# Designing an Antibody Fv Against a Bacteroidales DUF4157 Protein

An arginine in a loop, flanked by phenylalanine and proline, marks this site on a DUF4157 domain-containing protein from Bacteroidales.

Target sequence: MKVYFSRFVPFRPFIAINLLGWIVVRSDHRGKVDEFLIRHEKIHTAQMRELLYVGFYLIYAVEWLVRRIAGGAGAYWRIGFEREAYAYQSQPSYLQERKHFAWLSYWRGR

Starting Fv: VH: QVQLVQSGAEVKKPGSSVKVSCKASGYTFIDYSINWVRQAPGQGLEWMGEIETFNDRLYYNEKFKAKATITADKSTSTAYMELSSLRSEDTAVYYCARDGDGSYYSMQYWGQGTTVTVSS VL: DIQMTQSPSSLSASVGDRVTITCRASQDIDDLLNWYQQKPGKAPKLLIYYADTLASGVPSRFSGSGSGTDFTFTISSLQPEDIATYFCQQLDGIPYTFGGGTKVEIK

The two are predicted to dock like this:
């Protein structure tokens, strides 16, 4: 998987964005790309494959809106996709062992 | 308007610890990382490490990984660096620095520095 | 670690002279190099980032150039307030190493 650097995306405070399986890192983090960042974004790629890529972004946007309305600030941290990615970004074997739609388990709260 | 205000000078005995604070103001704290840089008397600059204040991700210079512990408190917009098991060679000025607003990484905003003196 | 070799370690020049400082990286760091000015008792001040981009509020007599491994910092016309130590820093990879510094004096 190739890592691309951009001067324009993503906007702060975010550091990396997954565009249809391509990892784009904000250029001020060029020297800080490591296995944890890469695995985080690969988990998003797996989520995208389950949702025909475009579906990931639509569900992400809907969930963000729901979390923003229900809980206010901090919606990003409550997104199921992000909770899965942060929970397992440090586990080297996670992508080989990952169960389909693992992010759904986070929709029941926590 | 961006300001980084560090805690005052410390005189410490060998074997003790010190915690240096860096209070940020004039910007959104989680949008920018905080770096720590040291300068021993009459010496050049050494990058010690960095915290990404958004996600608490840490990057250390391996030289200082056992010596320094970097943290941040988002509620007070304050970064901390704790130095443990102080020795005389840890005598230095310690700076915090925030990255710049540009597209490429820089250390644009600096605290005034905290002098830590380790002597018996 | 990426090593930064800065030269000269010190220099003396007259007011109005062109001053040139160089940094060499131990590996290709693209354009990821910054220049700082440090006056005695003060924190460093960013002058140039990304090899050649002037930081906000920095006088136009300061400039930078280079790419890859060889970088140059220039003061086109040295002023009395430019007495300081100048440092380069690479930002291609952690640890973000600094050059050894160049002490600039007026004489």
């Amino acid at each position: 998987m190739k890592v691309y650097f951009s001067r324009f995306v993503p906007f702060r405070p975010f550091i990396a964005i997954n565009l249809l399986g391509w990892i784009v890192v904000r250029s001020d983090h060029r020297g800080k790309v490591d296995e944890f960042l890469i695995r985080h974004e690969k988990i998003h790629t797996a989520q995208m494959r389950e949702l025909l890529y475009v579906g990931f972004y639509l569900i992400y946007a809907v969930e963000w809106l729901v979390r923003r309305i229900a809980g206010g600030a901090g919606a990003y941290w409550r997104i199921g996709f992000e909770r899965e990615a942060y929970a397992y970004q440090s586990q080297p074997s996670y992508l080989q062992e990952r169960k389909h739609f693992a992010w759904l388990s986070y929709w029941r709260g926590r | 308007q961006v300001q980084l205000v560090q805690s005052g000078a410390e005189v410490k005995k060998p074997g003790s610890s010190v915690k240096v604070s860096c209070k940020a103001s004039g910007y959104t704290f989680i949008d920018y990382s905080i770096n720590w840089v040291r300068q021993a008397p009459g010496q050049g600059l050494e990058w010690m490490g960095e915290i990404e204040t958004f996600n608490d991700r840490l990057y250390y210079n391996e030289k200082f990984k056992a010596k320094a512990t970097i943290t941040a408190d988002k509620s007070t917009s304050t970064a901390y660096m704790e130095l443990s098991s102080l020795r005389s060679e840890d005598t230095a000025v310690y700076y915090c620095a925030r990255d710049g607003d540009g597209s490429y990484y820089s250390m644009q905003y600096w605290g005034q520095g905290t002098t830590v003196t380790v002597s018996s | 670690d990426i090593q930064m070799t800065q030269s000269p370690s010190s220099l003396s020049a007259s007011v109005g002279d062109r001053v040139t400082i160089t940094c060499r990286a131990s590996q290709d760091i693209d354009d990821l190099l910054n220049w700082y000015q440090q006056k005695p008792g003060k924190a460093p001040k960013l002058l140039i980032y990304y090899a050649d981009t002037l930081a906000s509020g920095v006088p136009s007599r300061f400039s930078g150039s280079g790419s890859g491994t060889d970088f140059t910092f220039t003061i086109s016309s040295l002023q009395p307030e430019d007495i300081a130590t100048y440092f380069c820093q690479q930002l291609d990879g952690i640890p973000y190493t600094f050059g050894g510094g160049t002490k600039v004096e007026i004489k």

Antibody residues are labelled HC (heavy chain) or LC (light chain) and numbered sequentially along each chain; unlabelled residues belong to the target. Every structure and effect described here comes from computational prediction, not measurement.

Initially, HC Asp99 forms a salt bridge with that arginine, Arg12, and HC Glu50 forms another with Lys32. HC Phe54 rests against Pro13, Phe14, Tyr76 and Trp77. Each design is compared with the parent sequence, meaning the best one so far.

## Design 1

What does HC Glu52Leu/LC Leu91Asn do to binding?

Prediction: The pair is computed to be favorable and is carried forward. In CDR-H2, HC Leu52 gives up the glutamate's hydrogen bond to His29, keeps contact with Ile15 and adds Lys32, whose hydrocarbon stem may suit a nonpolar neighbor. LC Asn91 only grazes Asp28 and Gly31, while nearby LC Asp92 gains a backbone hydrogen bond with Gly31. Either mutation could be responsible.

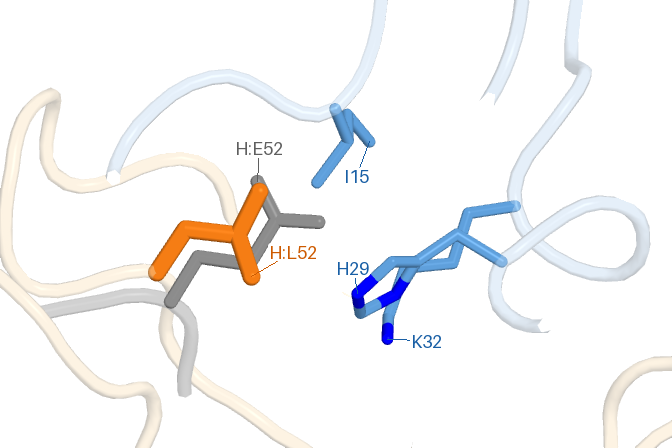
HC Glu52Leu beside Ile15, His29 and Lys32, with the old side chain gray, the new one orange and target residues blue. The close-ups each come from a single predicted structure, whose polar contacts are dashed; the description keeps to bonds found in a majority of the models.

## Design 2

How does HC Asn55Phe/HC Tyr104Asn fare?

Prediction: It is predicted to bind better and becomes the parent sequence. HC Asn55 lay against Trp77 and Tyr86; the phenylalanine covers Pro13, Phe14, Tyr76 and Trp77, a ring-rich patch that plausibly favors an aromatic partner. In CDR-H3, the backbone hydrogen bond at HC position 104 moves from Asp28 to Arg12, and HC Tyr105 gains contact with Arg12 and Arg26. The two mutations' contributions cannot be separated.

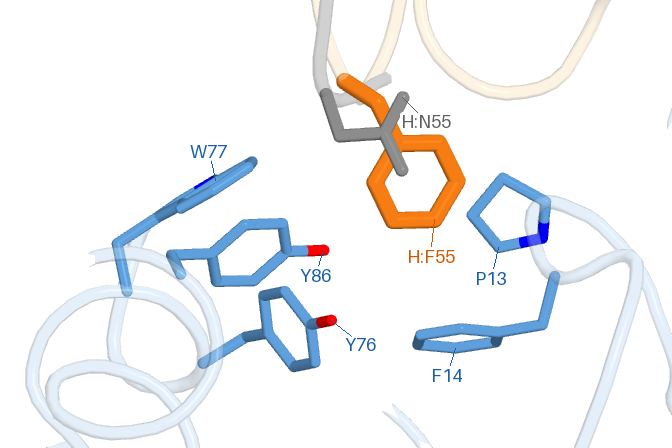
HC Asn55Phe with Pro13, Phe14, Tyr76, Trp77 and Tyr86.

## Design 3

What follows from HC Tyr59Leu/HC Asn104Ile/HC Tyr105Phe/LC Tyr96Val?

Prediction: Predicted binding is greatly reduced. In the parent sequence, HC Tyr59 leans on Lys32, the HC Asn104 backbone bonds to Arg12, and HC Tyr105 sits among Arg12, Arg26, Asp28 and His29. LC Tyr96 makes only light contact. The variant cannot be placed reliably on the target, so the cause stays open.

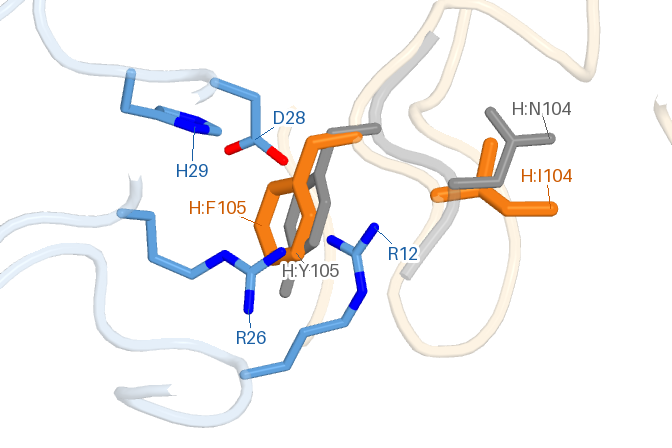
HC Asn104Ile/HC Tyr105Phe with Arg12, Arg26, Asp28 and His29.

## Design 4

What is the effect of HC Phe54Ala/HC Asp101Phe?

Prediction: This design is predicted to bind far worse. HC Ala54 retains Pro13 but cannot reach Tyr76 and Trp77 as the ring did. HC position 101 only brushes Arg12 before and after, making lost aromatic packing the likelier explanation.

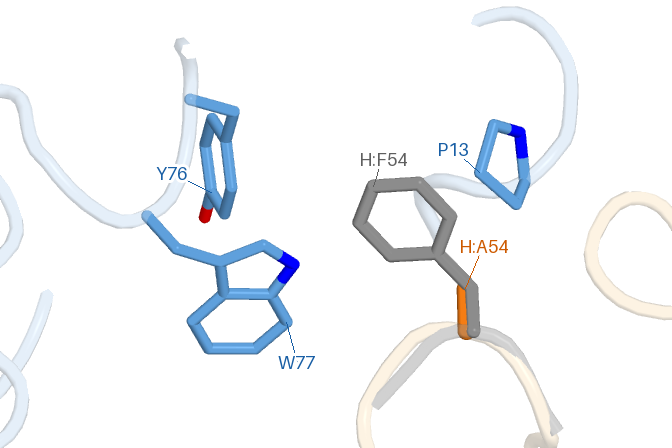
HC Phe54Ala with Pro13, Tyr76 and Trp77.

## Design 5

How does HC Gly100Lys/HC Gly102Leu/LC Tyr50Val/LC Asn91Ser compare?

Prediction: The set is computed to be strongly unfavorable. Both glycines offered backbone hydrogen bonds to Arg12, while LC Tyr50 touched Arg7 and hydrogen-bonded to Asp28. No dependable complex emerges. Side chains in place of glycine may distort CDR-H3, and lysine would bring positive charge near Arg12.

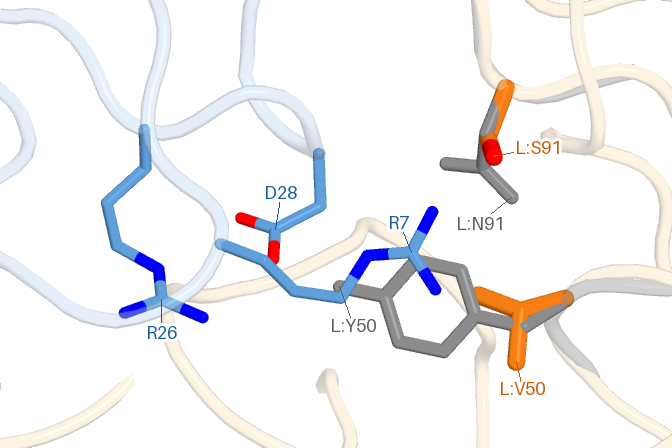
LC Tyr50Val/LC Asn91Ser overlaid on the parent pose, with Arg7, Arg26 and Asp28.

## Design 6

What happens with HC Tyr59Gly/HC Asp101Asn?

Prediction: Predicted binding is sharply reduced. Glycine removes the HC Tyr59 ring from Lys32, while HC position 101 remains marginal to Arg12. HC Glu50, HC Leu52 and HC Arg57 pick up contacts with Lys32, apparently without compensating.

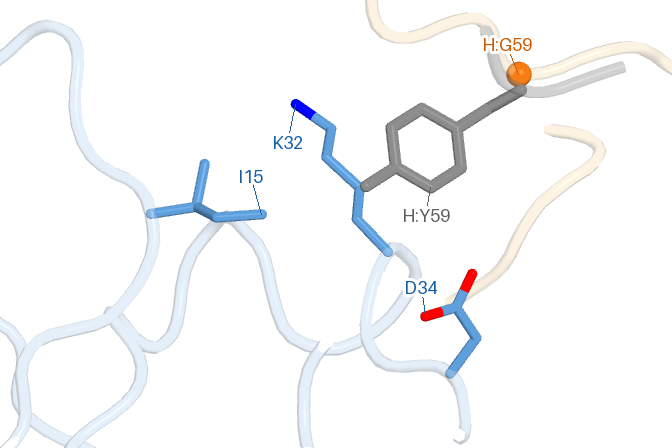
HC Tyr59Gly with Ile15, Lys32 and Asp34.

## Design 7

What does HC Tyr32Trp/HC Tyr59Glu/LC Leu32Glu/LC Asp92Thr do?

Prediction: It is predicted to bind much worse. The mutations alter residues lying against Arg12, Lys32, Ser27 and Asp28, and remove the LC Asp92 charge that paired with Arg30. LC Glu32 might repel Asp28, but the variant's placement is too uncertain to tell.

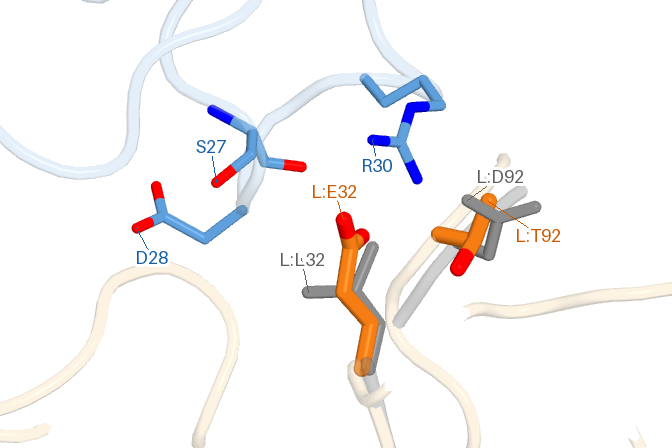
LC Leu32Glu/LC Asp92Thr overlaid on the parent pose, with Ser27, Asp28 and Arg30.

## Design 8

How does binding respond to HC Tyr32Phe/HC Tyr59Arg?

Prediction: The pair is computed to be highly unfavorable. HC position 32, beside Arg12, loses only a hydroxyl, whereas HC position 59 trades a neutral ring for a positive charge near Lys32. Repulsion is plausible, though no trustworthy structure shows it.

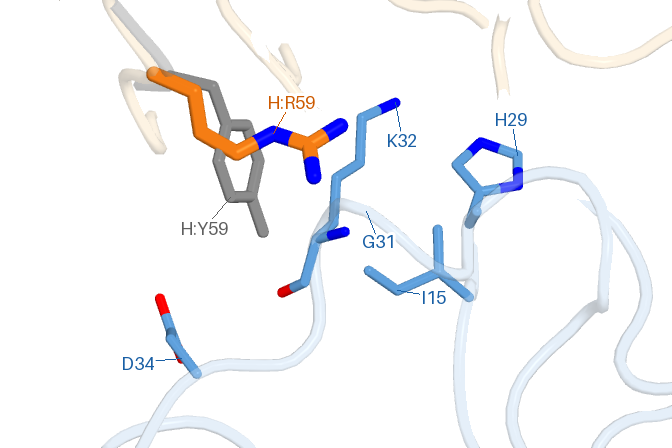
HC Tyr59Arg overlaid on the parent pose, with Ile15, His29, Lys32 and Asp34.

## Design 9

What results from HC Tyr105His/LC Tyr50Asp?

Prediction: Predicted binding is greatly reduced. HC His105 keeps Asp28 but loses the tyrosine's reach to Arg12, Arg26 and His29, and HC Asn104 releases Arg12. LC Asp50 forms a salt bridge with Arg7 but gives up the hydrogen bond to Asp28. The new charge pair seems a poor substitute for the two tyrosines.

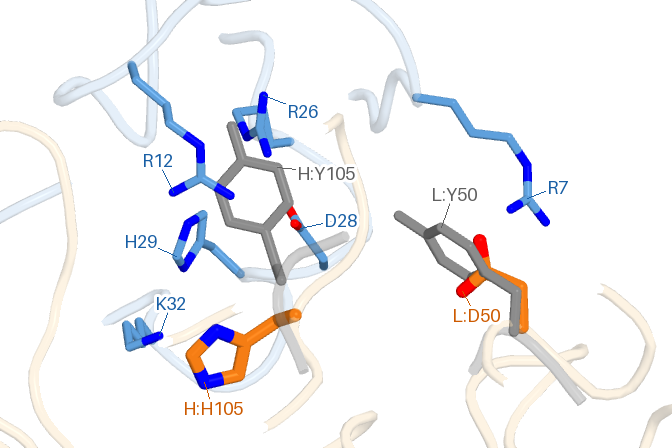
HC Tyr105His/LC Tyr50Asp with Arg7, Arg12, Arg26, Asp28 and His29.

## Design 10

How does HC Tyr59Lys/HC Tyr105Arg fare?

Prediction: This variant is predicted to bind far worse. Positive side chains replace rings that lay against Lys32, Arg12 and Arg26. Such basic surroundings may resist them despite nearby Asp28, although the modelled arrangement is unreliable.

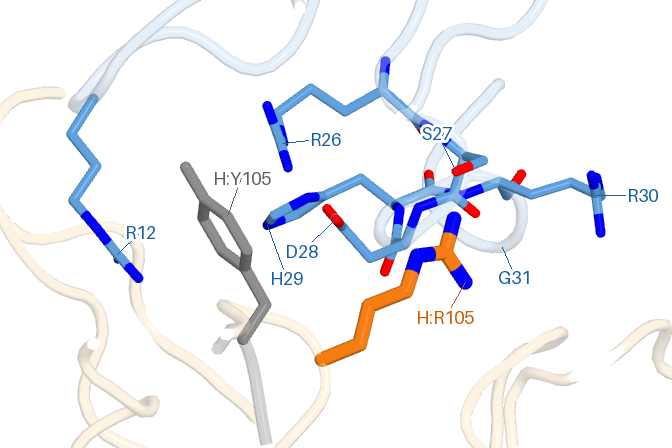
HC Tyr105Arg overlaid on the parent pose, with Arg12, Arg26, Asp28 and His29.

## Design 11

What is the effect of HC Tyr105Thr/LC Ile94His?

Prediction: Together they are computed to be strongly unfavorable. HC Thr105 hydrogen-bonds to Asp28 but no longer meets Arg12, Arg26 or His29. LC His94 preserves contact with Gly31 and Lys32 and adds a hydrogen bond to the Gly31 backbone. Extra hydrogen bonds apparently fail to replace the tyrosine's broad packing.

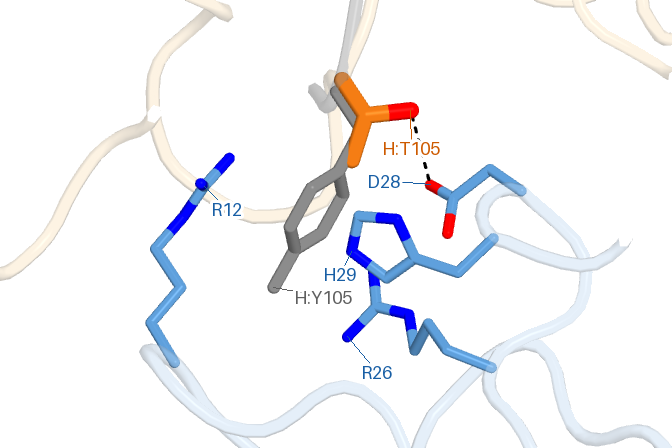
HC Tyr105Thr with Arg12, Arg26, Asp28 and His29.

## Design 12

What happens with HC Arg57His/HC Tyr59Lys?

Prediction: Predicted binding is much reduced. HC Arg57 only skimmed Ile15 and Tyr86, so suspicion falls on exchanging the ring beside Lys32 for a like charge. With no convincing complex, this remains an inference.

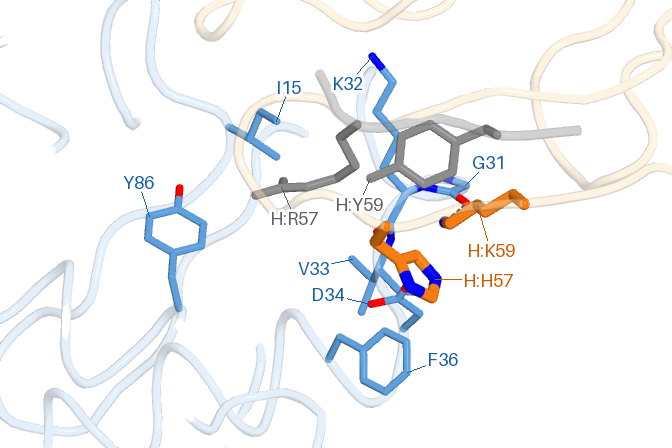
HC Arg57His/HC Tyr59Lys with Ile15, Lys32, Asp34, Phe36 and Tyr86.

## Design 13

How does HC Phe54Val/HC Arg57His/LC Asp30Gln/LC Asn91Leu compare?

Prediction: It is predicted to bind far worse. HC Val54 keeps Pro13 and Trp77 but loses Tyr76, while HC Phe55 leaves Pro13 and HC Leu52 leaves Ile15. LC Gln30 trades a salt bridge with Arg30 for a hydrogen bond to the Ser27 backbone. These losses seem to outweigh the new contacts of HC His57 with Asp34 and Phe36.

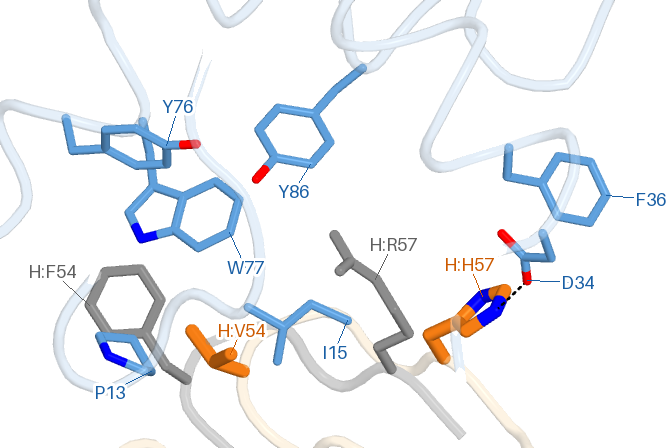
HC Phe54Val/HC Arg57His with Pro13, Asp34, Phe36, Tyr76 and Trp77.

## Design 14

What follows from HC Tyr105Glu/LC Asp31Tyr/LC Tyr50Gln/LC Asp92Tyr?

Prediction: The combination is computed to be unfavorable. HC Glu105 forms a salt bridge with Arg12 but sits close to the likewise negative Asp28. The light chain loses its salt bridges to Arg7 and Arg30, and LC Gln50 scarcely reaches Asp28. Mixed charges around HC position 105 may make an acid an awkward fit.

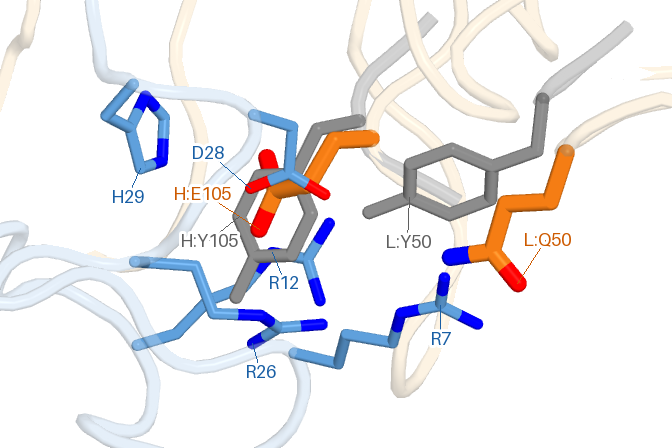
HC Tyr105Glu/LC Tyr50Gln with Arg7, Arg12, Arg26, Asp28 and His29.

## Design 15

What does HC Tyr32Met/HC Tyr59Met/HC Tyr105Asp/LC Tyr50Phe do?

Prediction: Predicted binding is reduced. The methionines maintain contact with Arg12 and Lys32, respectively, but LC Phe50 lacks the hydroxyl to bond with Asp28. HC Asp105 leaves the tyrosine's partners for a salt bridge with Lys32. HC Asp99, HC Gly102 and HC Asn104 all lose their bonds to Arg12, which probably contributes.

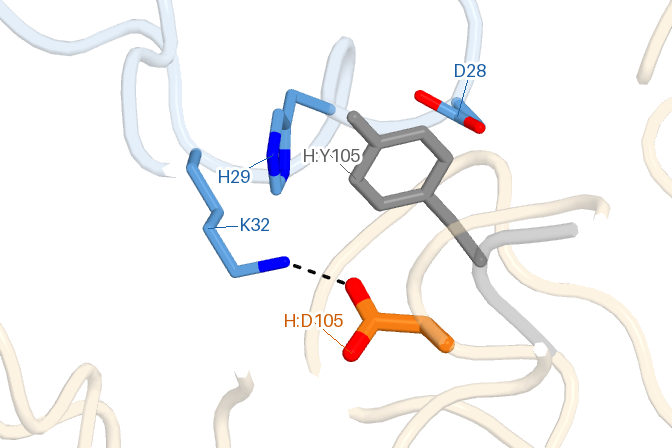
HC Tyr105Asp with Asp28, His29 and Lys32, the parent binder overlaid on the new pose.

## Design 16

What results from HC Asp31Met/LC Asp92Trp/LC Ile94Leu/LC Pro95Thr?

Prediction: Predicted binding is improved, and all four mutations enter the parent sequence. HC Met31 settles against Arg12 and Pro13, which the aspartate hardly reached. LC Trp92 lies against Arg30, giving up a salt bridge there and a backbone hydrogen bond with Gly31. LC Leu94 still meets Gly31 and Lys32, and LC Thr95 makes no lasting contact.

Lys32 also gains packing from HC Leu52 and a hydrogen bond from LC Tyr96. Large, polarizable side chains may suit the arginines' flat faces, but no mutation is tested alone.

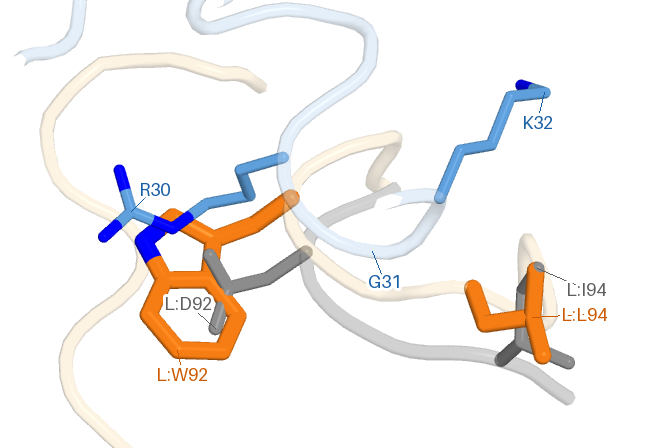
LC Asp92Trp/LC Ile94Leu with Arg30, Gly31 and Lys32.

## Design 17

How does HC Leu52Phe/HC Ser103Asn/HC Tyr105Trp/LC Tyr50Lys fare?

Prediction: This design is predicted to bind worse. HC Trp105 keeps the tyrosine's partners, HC Phe52 adds His29, and HC Asn103 stays peripheral. LC Lys50 forms a salt bridge with Asp28 but lies near Arg7 and Arg26. Repulsion there, or the bulkier rings, could explain the decline.

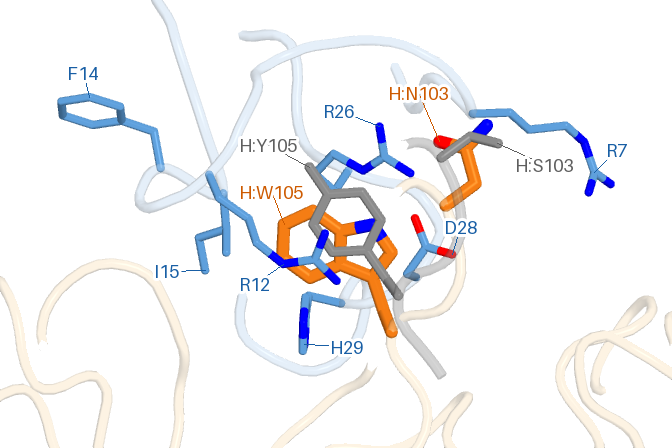
HC Ser103Asn/HC Tyr105Trp with Arg7, Arg12, Arg26, Asp28 and His29.

## Design 18

What is the effect of HC Tyr59Gln/LC Asn91Val?

Prediction: The pair is computed to be strongly unfavorable. HC Gln59 loses the tyrosine's hold on Lys32, the HC Glu50 salt bridge disappears, and HC Leu52 parts from Ile15 and Lys32. A new hydrogen bond from the LC Val91 backbone to Lys32 seems insufficient compensation.

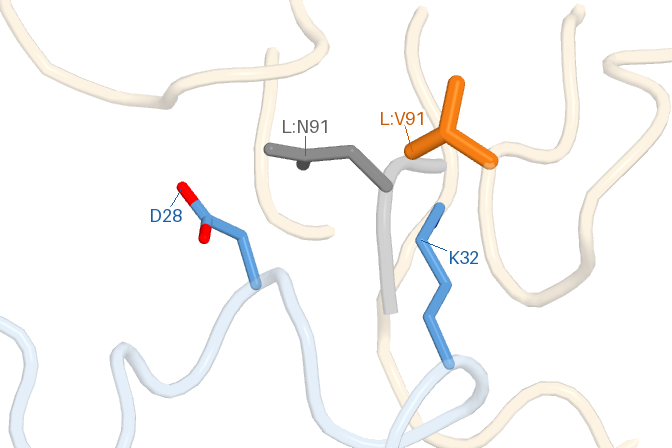
LC Asn91Val with Asp28 and Lys32.

## What the target wants from a binder

Design 16 is the best overall and is predicted to bind far better than the start. It combines HC Asp31Met/HC Glu52Leu/HC Asn55Phe/HC Tyr104Asn with LC Leu91Asn/LC Asp92Trp/LC Ile94Leu/LC Pro95Thr.

Final Fv: VH: QVQLVQSGAEVKKPGSSVKVSCKASGYTFIMYSINWVRQAPGQGLEWMGEILTFFDRLYYNEKFKAKATITADKSTSTAYMELSSLRSEDTAVYYCARDGDGSNYSMQYWGQGTTVTVSS VL: DIQMTQSPSSLSASVGDRVTITCRASQDIDDLLNWYQQKPGKAPKLLIYYADTLASGVPSRFSGSGSGTDFTFTISSLQPEDIATYFCQQNWGLTYTFGGGTKVEIK

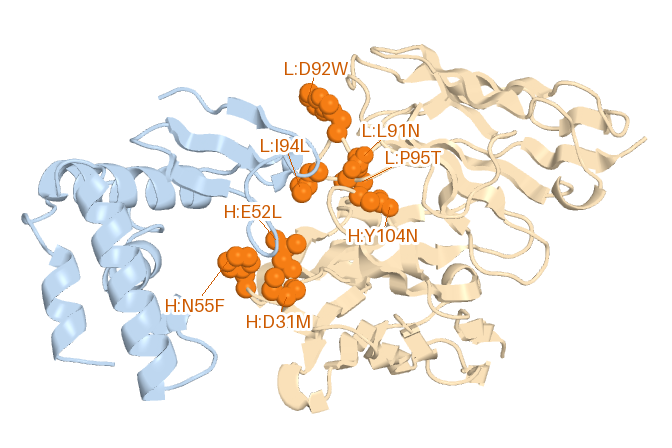
The final complex, with the target pale blue, the binder pale orange and side chains that differ from the start as orange spheres.

Because mutations always come in groups, individual preferences are inferred. The predictions favor phenylalanines at HC positions 54 and 55 against the Pro13, Phe14, Tyr76 and Trp77 patch. Around Arg12, they favor an acid at HC position 99, backbone hydrogen bonds from HC Gly100, HC Gly102 and HC Asn104, and packing from HC Met31 and HC Tyr32.

At Lys32, the favored arrangement combines the charge of HC Glu50, a hydrogen bond from LC Tyr96, and packing from HC Leu52, HC Tyr59 and LC Leu94. Neutral tyrosines at HC position 105 and LC position 50 suit the mixed charges around Asp28, while LC Asp31 pairs with Arg7 and LC Trp92 covers Arg30.

The predictions argue against shrinking HC Phe54 or adding positive charge beside the target's basic residues. Every design replacing HC Tyr59, HC Tyr105 or LC Tyr50 is predicted to bind worse, even when it gains a salt bridge or hydrogen bond.